# Tuning a minibinder against RNA 2',3'-cyclic phosphodiesterase

A phenylalanine presents its ring from a strand of our target, the RNA 2',3'-cyclic phosphodiesterase of Bacillus subtilis. The site around it includes histidines, charged side chains and the enzyme's N-terminal tail.

Target sequence: MPDIRPHYFIGVPIPEGIANPIYQAAKNEPILTFQKWVHPLDYHITLIFLGAADETQIKKLEGSLAEIASEIDPFSIKFGKIDVFGDRRKPRVLHLEPKKNKTLDRLREHTKQAVLQAGFQVEKRPYHPHMTLARKWTGEDGFPAHVPFESGEVSMMAERFSLFQIHLNQSPKYEEIFKFQLS

Starting 68-residue minibinder: MLEEVERVFERYRGRSDGDEPFRRAFRNLRTLLRLYEEYEDHGGGIYLLRALEEAYEIFEEFLRRRRR

Predicted complex (target, then binder):
């Protein structure tokens, strides 16, 4: 098998002032027992996973993504409760889910169309936006029915979305290759 | 699983010096398992399938060499 090409995704980054308190509250909650904690500088909401690509394919997206950014104003995102994906006896992913947000859905839909037009394949399952906090539950009992998450209701202003490259051998591991300011 | 793969790789690294296809296969397996972890919540099951295929090829080659 040839060498694995670089991998990319498009997402909304989380400002450090929002990310750091979330990280500390979750990491310091004793009932949240996970093996791998996401670095707070890597917090994001994925819009589209691109997978493996070369620089030519990525460059094709720059203009269309910039145009999308010029058509969507900065918008507020409110986060809901902390929860998990996977079998609740041994969940794989701990996350925060944004509350229903029409502008986020529009941004994702426009991004999806640009990515398809550039020749990428896109996940066919419904979009389920979330911010991953940790992976691999390690508790002896299953995930608790109730988590007293001290951060309370969190909100942020989404002011850009970005195309990220994944650098698996470092932490933080996501590099913004192109930044698209909303306006 | 990733830790077990890395232990196997380290055990046999000296024995596979100069064998780039074998070393490449181990690097790819490690990378695919990390990608699976990154993407398990975004439809990343393809990376697990590809990792299993790579692991099988490594195992077959190892058995082939032991029969010599």
């Amino acid at each position: 098998m040839p060498d694995i090409r670089p991998h990319y995704f498009i997402g909304v980054p989380i400002p450090e002032g929002i990310a750091n308190p979330i990280y500390q509250a979750a990491k310091n909650e004793p009932i949240l027992t996970f093996q791998k904690w996401v670095h707070p500088l890597d917090y994001h909401i994925t819009l589209i996973f691109l997978g493996a690509a070369d620089e030519t394919q990525i460059k094709k997206l720059e203009g269309s993504l910039a145009e999308i950014a010029s058509e969507i104003d900065p918008f507020s995102i409110k986060f809901g409760k902390i929860d998990v994906f996977g079998d609740r006896r041994k969940p794989r992913v701990l996350h925060l889910e944004p509350k229903k947000n029409k502008t986020l859905d529009r941004l994702r839909e426009h991004t999806k169309q640009a990515v398809l037009q550039a020749g990428f394949q896109v996940e066919k399952r419904p979009y389920h936006p979330h911010m991953t906090l940790a992976r691999k539950w390690t508790g002896e009992d299953g995930f608790p029915a109730h988590v007293p998450f001290e951060s309370g209701e969190v909100s942020m202003m989404a002011e850009r979305f970005s195309l990220f490259q994944i650098h698996l051998n470092q932490s933080p591991k996501y590099e913004e290759i192109f930044k698209f300011q909303l306006s | 699983m990733l830790e077990e793969v890395e232990r196997v790789f380290e055990r046999y690294r000296g024995r596979s010096d100069g064998d780039e296809p074998f070393r490449r296969a181990f690097r790819n397996l490690r990378t695919l398992l990390r990608l699976y972890e990154e993407y398990e919540d975004h439809g990343g099951g393809i990376y697990l399938l590809r990792a299993l295929e790579e692991a099988y090829e490594i195992f077959e080659e190892f058995l082939r060499r032991r029969r010599r």

All structures and binding outcomes here are computed predictions, not measurements. Each mutation is made in the binder and judged against the working design, the best version so far.

## Tyr47Gln

Q: How would you characterise the effect of Tyr47Gln on binding?

A: Favourable: predicted binding improves. On binder helix 3, the tyrosine hydrogen-bonds to target His7 and leans on target Phe49. Glutamine only grazes the target's Phe49 to Ala52 stretch and Glu123, but hydrogen bonds appear from binder Arg24 to target Met1 and from binder Gly45 to target Glu123. Removing the ring may let the binder settle better. Gln47 is kept.

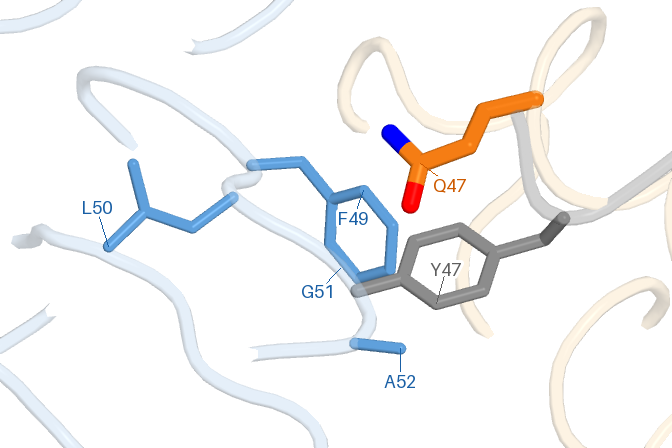
Tyr47Gln, with the old binder laid onto the new pose, the old side chain gray, the new one orange and target Phe49 to Ala52 blue. The close-ups each come from a single predicted structure, whose polar contacts are dashed; the discussion ignores those that don't recur across predictions.

## Gly45Glu

Q: Can Gly45Glu be regarded as beneficial for engaging the target?

A: No, it is predicted to be inconsequential. This helix 3 position retains its backbone hydrogen bond to target Glu123 and gains a salt bridge to target Arg125. The new carboxylate also lies near the negative charge of target Glu123, which may cancel the gain. Glycine stays.

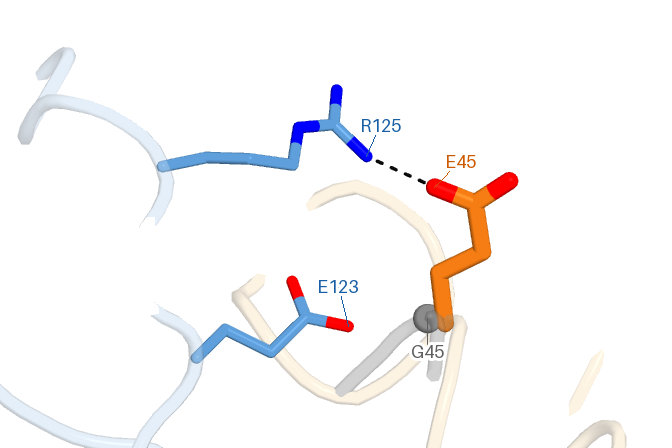
Gly45Glu beside target Glu123 and Arg125.

## Leu32Ala

Q: Does Leu32Ala make the binder stickier?

A: Yes, it is modelled as stickier. Leucine on helix 2 rests against target Ile4, which alanine hardly reaches. Although some packing is lost elsewhere too, binder Ala25 now meets target Met1, and binder Gln47 hydrogen-bonds to the backbone of target Ala52. A smaller side chain perhaps accommodates the target's tail better. Ala32 joins the working design.

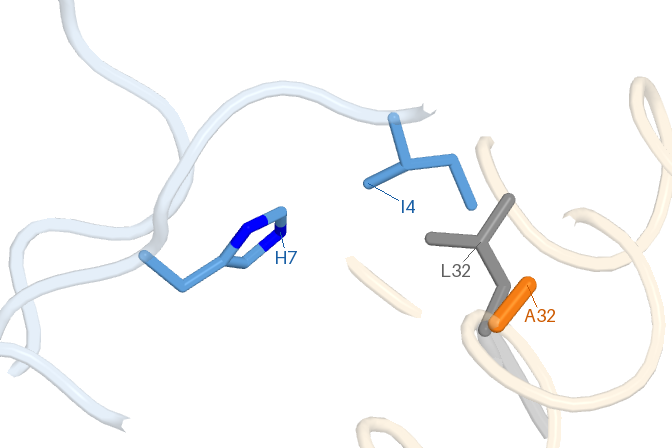
Leu32Ala with target Ile4 and His7.

## Gly45Glu with Ala32 in place

Q: True or false: Gly45Glu would now impair recognition of the target?

A: True, predicted recognition is impaired. Glycine here only brushes target Glu123, whereas glutamate makes a backbone hydrogen bond to it and a salt bridge to target Arg125. Binder Ala25 loses target Met1, but the contacts do not clearly explain the decline. An added salt bridge is no guarantee of progress, and the mutation is dropped.

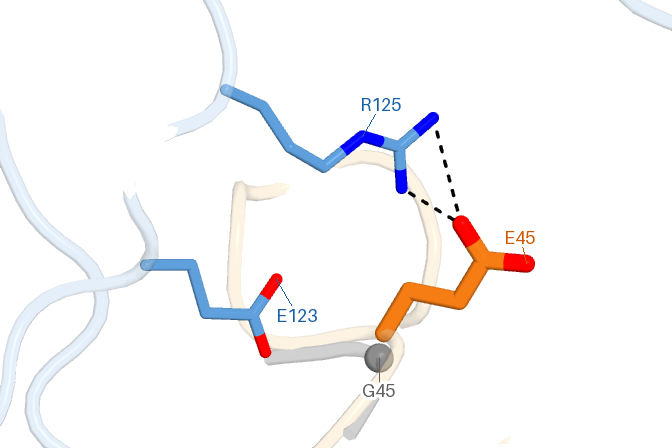
Gly45Glu with target Glu123 and Arg125.

## Asn28Tyr

Q: What is the effect of Asn28Tyr on binding?

A: Very unfavourable: predicted binding suffers greatly. Asparagine on helix 2 hydrogen-bonds to the backbone of target Pro2 and lies against target Ile4. The tyrosine mutant cannot be placed reliably on the target, so its contacts are unknown. Plausibly, a bulky ring cannot replace a short amide that pairs with backbone. Asn28 stays.

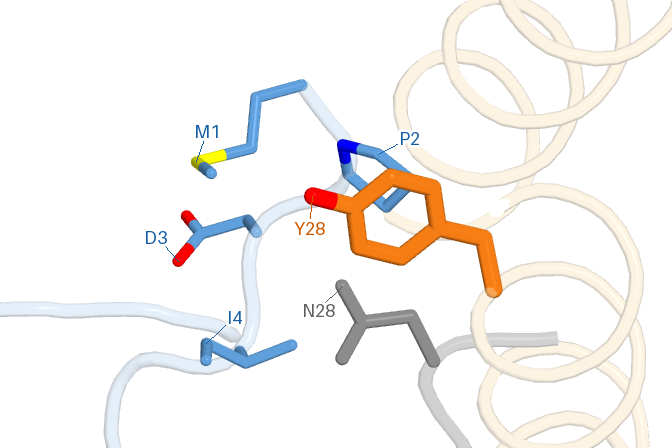
Asn28Tyr with target Met1, Pro2, Asp3 and Ile4.

## Gly43Asn

Q: Can Gly43Asn be considered beneficial?

A: No, it is computed to be detrimental. This binder loop glycine skims target Phe49 and Glu123. Asparagine presses against the latter and hydrogen-bonds to target Arg125, but binder Asn28 and Arg34 lose their hydrogen bonds to the target's backbone. The loop may need glycine's small size or flexibility. The working design is unchanged.

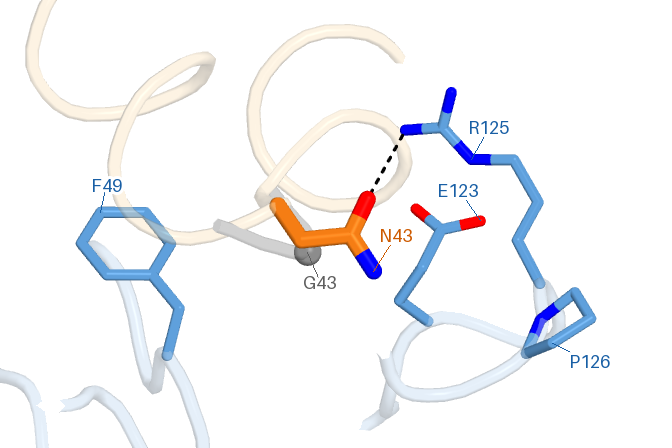
Gly43Asn among target Phe49, Glu123, Arg125 and Pro126.

## Gly43Ile

Q: Does Gly43Ile make the binder stickier to the target?

A: No, it is predicted to be far less sticky. Where glycine makes only glancing contact, isoleucine nestles against target Thr46, Ile48, Phe49 and Tyr127. Meanwhile, binder His42 loses its hold on target Thr46. With both a polar and a hydrophobic replacement faring badly, the likely issue is space or backbone shape. Gly43 stays.

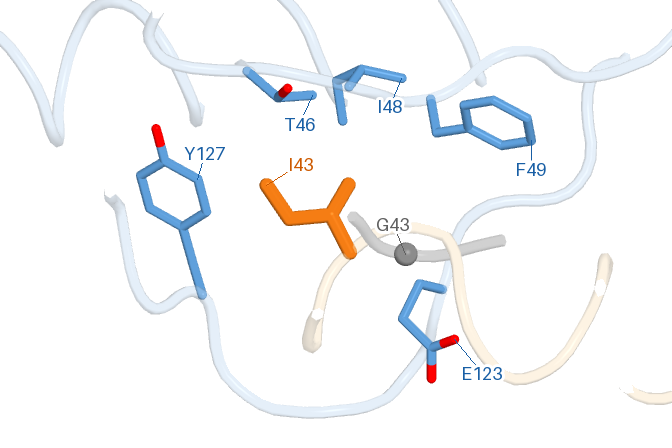
Gly43Ile among target Thr46, Ile48, Phe49, Glu123 and Tyr127.

## Pro21Ala + Arg34Glu + His42Ser + Arg67Lys

Q: True or false: Pro21Ala + Arg34Glu + His42Ser + Arg67Lys would impair recognition?

A: True, recognition is expected to weaken. On helix 2, binder position 21 still grazes target Met1, while position 34 keeps touching target Leu168 but loses its hydrogen bond to that residue's backbone. In the binder loop, Ser42 trades histidine's hydrogen bonds with target Thr46 and Arg135 for one with target His130. Binder position 67, on helix 3, has no lasting contact either way. No single mutation can be blamed, and none is kept.

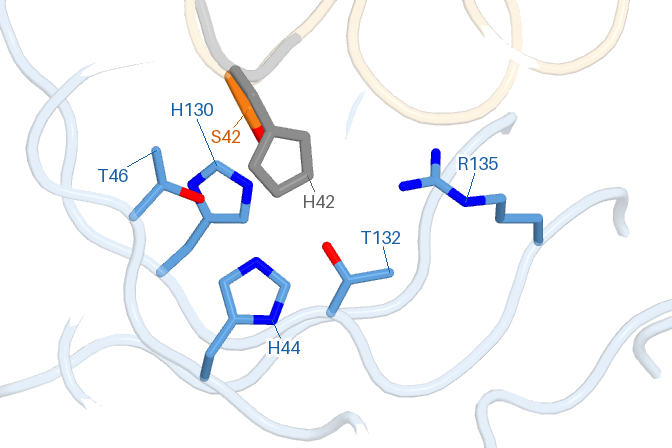
His42Ser with target His44, Thr46, His130, Thr132 and Arg135.

## Asn28Val

Q: How would you characterise the effect of Asn28Val?

A: Strongly unfavourable: predicted binding falls a long way. Valine touches target Met1 and Pro2, but its side chain cannot make asparagine's hydrogen bond. Binder Arg24, Ala25 and Thr31 also lose packing against the target's tail. Together with the tyrosine mutant, this suggests that the amide helps position the tail. Asn28 is retained.

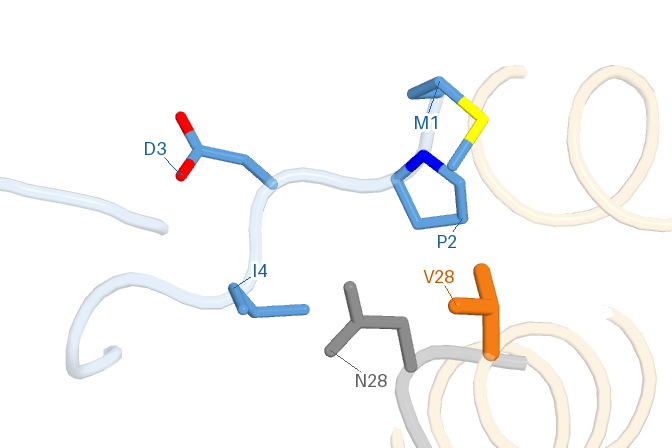
Asn28Val beside target Met1 to Ile4.

## Glu38Trp

Q: Is Glu38Trp beneficial for engaging the target?

A: No, it makes little predicted difference. Glutamate on helix 2 forms a salt bridge with target Lys173 and a backbone hydrogen bond with target Arg135. Tryptophan instead lies against target Phe9, Thr46, Phe49, Ile166 and Tyr174, and the binder shifts, shedding contacts with the target's tail. The new hydrophobic packing may simply offset those losses. Glu38 stays.

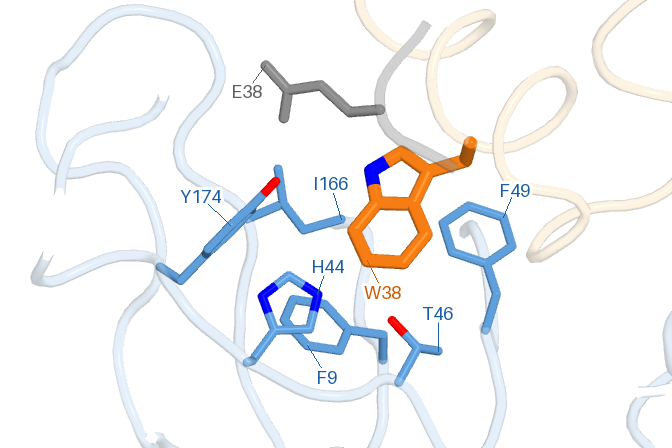
Glu38Trp, with the old binder laid onto the new pose, near target Phe9, Thr46, Phe49, Ile166 and Tyr174.

## Tyr39Phe + Glu40Arg + Gly45Glu + Ile46Arg

Q: Does Tyr39Phe + Glu40Arg + Gly45Glu + Ile46Arg make the binder stickier?

A: Yes, it is predicted to be stickier. Phe39 on binder helix 2 gives up tyrosine's hydrogen bond to target Tyr174 but still contacts target Phe49, Ile166 and Tyr174, and adds Phe9, a patch suited to a nonpolar ring. Arg40 in the binder loop replaces a salt bridge to target Arg92 with packing, despite their like charges, while binder Asp41 takes over the bridge.

On helix 3, binder Glu45 pairs with target Arg125, and both it and binder Arg46 make backbone hydrogen bonds to target Glu123, which their predecessors only brushed. The credit belongs to the set, especially as Gly45Glu alone brings no predicted gain. All four are carried forward.

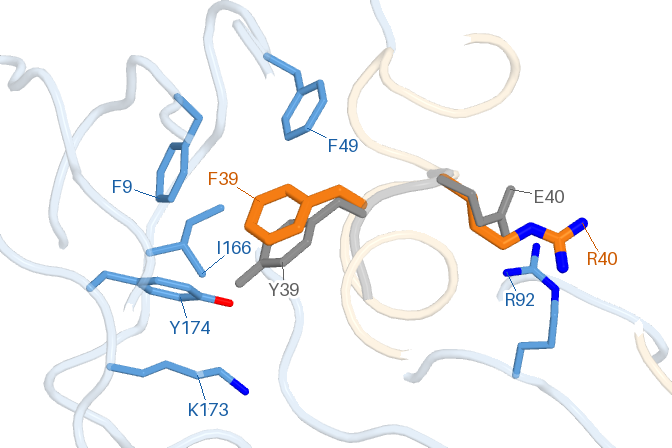
Tyr39Phe + Glu40Arg with target Phe9, Phe49, Arg92, Ile166, Lys173 and Tyr174.

## His42Ser

Q: True or false: His42Ser alone would impair recognition?

A: False, predicted recognition stays steady. Histidine touches and hydrogen-bonds to target Thr46 and His130. Serine preserves contact with the former and the hydrogen bond to the latter, which apparently suffices. The working design keeps His42.

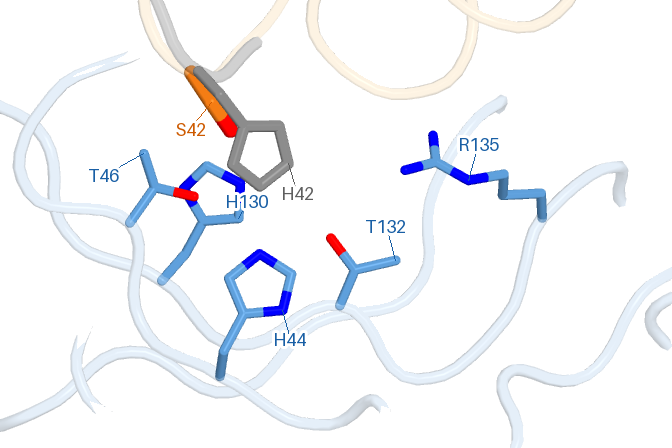
His42Ser near target His44, Thr46, His130, Thr132 and Arg135.

## Phe39Asn + Arg40Ala + His42Glu + Glu45Arg

Q: What effect does Phe39Asn + Arg40Ala + His42Glu + Glu45Arg have on binding?

A: An unfavourable one: modelled binding suffers. Of the target's hydrophobic patch, binder Asn39 reaches only Phe49. Binder Ala40 leaves target Arg92 and makes a backbone hydrogen bond to target Arg125, while binder Glu42 preserves histidine's hydrogen bonds. Binder Arg45 loses the salt bridge and brings positive charge near target Arg92 and Arg125. Lost packing and repulsion are plausible causes that this mutant cannot separate. The set is dropped.

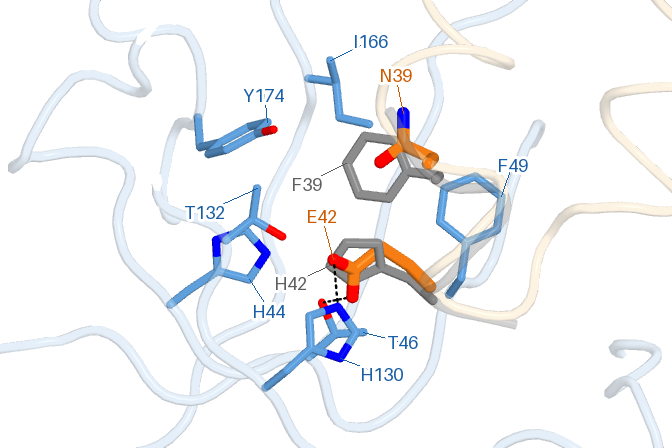
Phe39Asn + His42Glu with target Thr46, Phe49, His130, Ile166 and Tyr174.

## Phe22Met

Q: Can Phe22Met be regarded as beneficial?

A: No, it is computed to be inconsequential. Neither side chain at this helix 2 position makes sustained contact with the target, which probably explains the indifference. Phe22 stays.

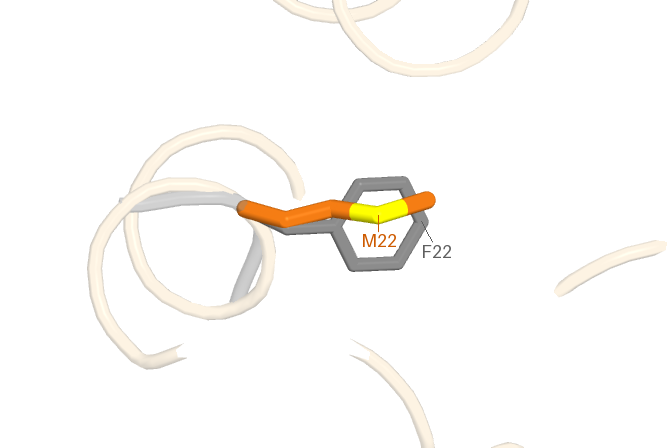
Phe22Met, with no target residue close enough to draw.

## What the target wants

The best design overall carries Leu32Ala + Tyr39Phe + Glu40Arg + Gly45Glu + Ile46Arg + Tyr47Gln. It is predicted to bind far better than the starting design, with moderate confidence in its modelled interface.

Final sequence: MLEEVERVFERYRGRSDGDEPFRRAFRNLRTALRLYEEFRDHGGERQLLRALEEAYEIFEEFLRRRRR

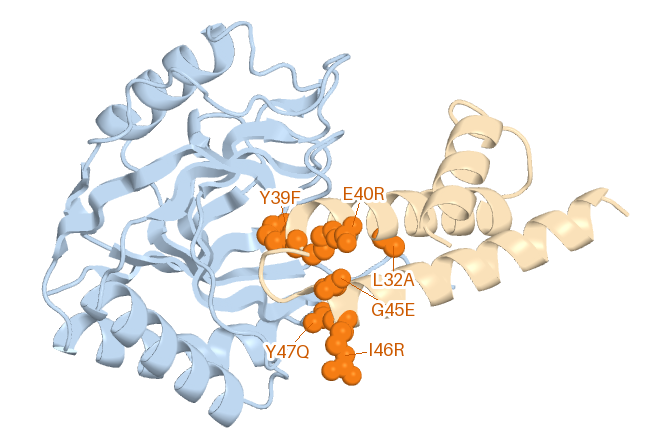
The final complex, with the target pale blue, the binder pale orange and side chains that differ from the start as orange spheres.

The predictions favor a binder that holds the target's tail along helix 2. Binder Asn28 hydrogen-bonds to the tail's backbone, binder Arg24 and Arg27 pair with target Asp3, and alanine does better than leucine at binder position 32.

Further along, the favored design sets nonpolar Leu35 against target His7, Ile166 and Leu168, and its Phe39 ring against target Phe9, Phe49, Ile166 and Tyr174. Its loop offers an acidic Asp41 to target Arg92 and a hydrogen-bonding residue at 42, histidine or serine, to target His130. Its helix 3 meets target Glu123 through backbone hydrogen bonds at positions 45 to 47, with glutamine preferred to tyrosine at 47. Binder Phe39, Arg40, Glu45 and Arg46 are supported only as a group.

The predictions argue against tyrosine or valine at binder position 28 and against replacing binder Gly43. More tentatively, they discourage losing the ring at binder position 39 or placing positive charge at 45, beside the target's arginines.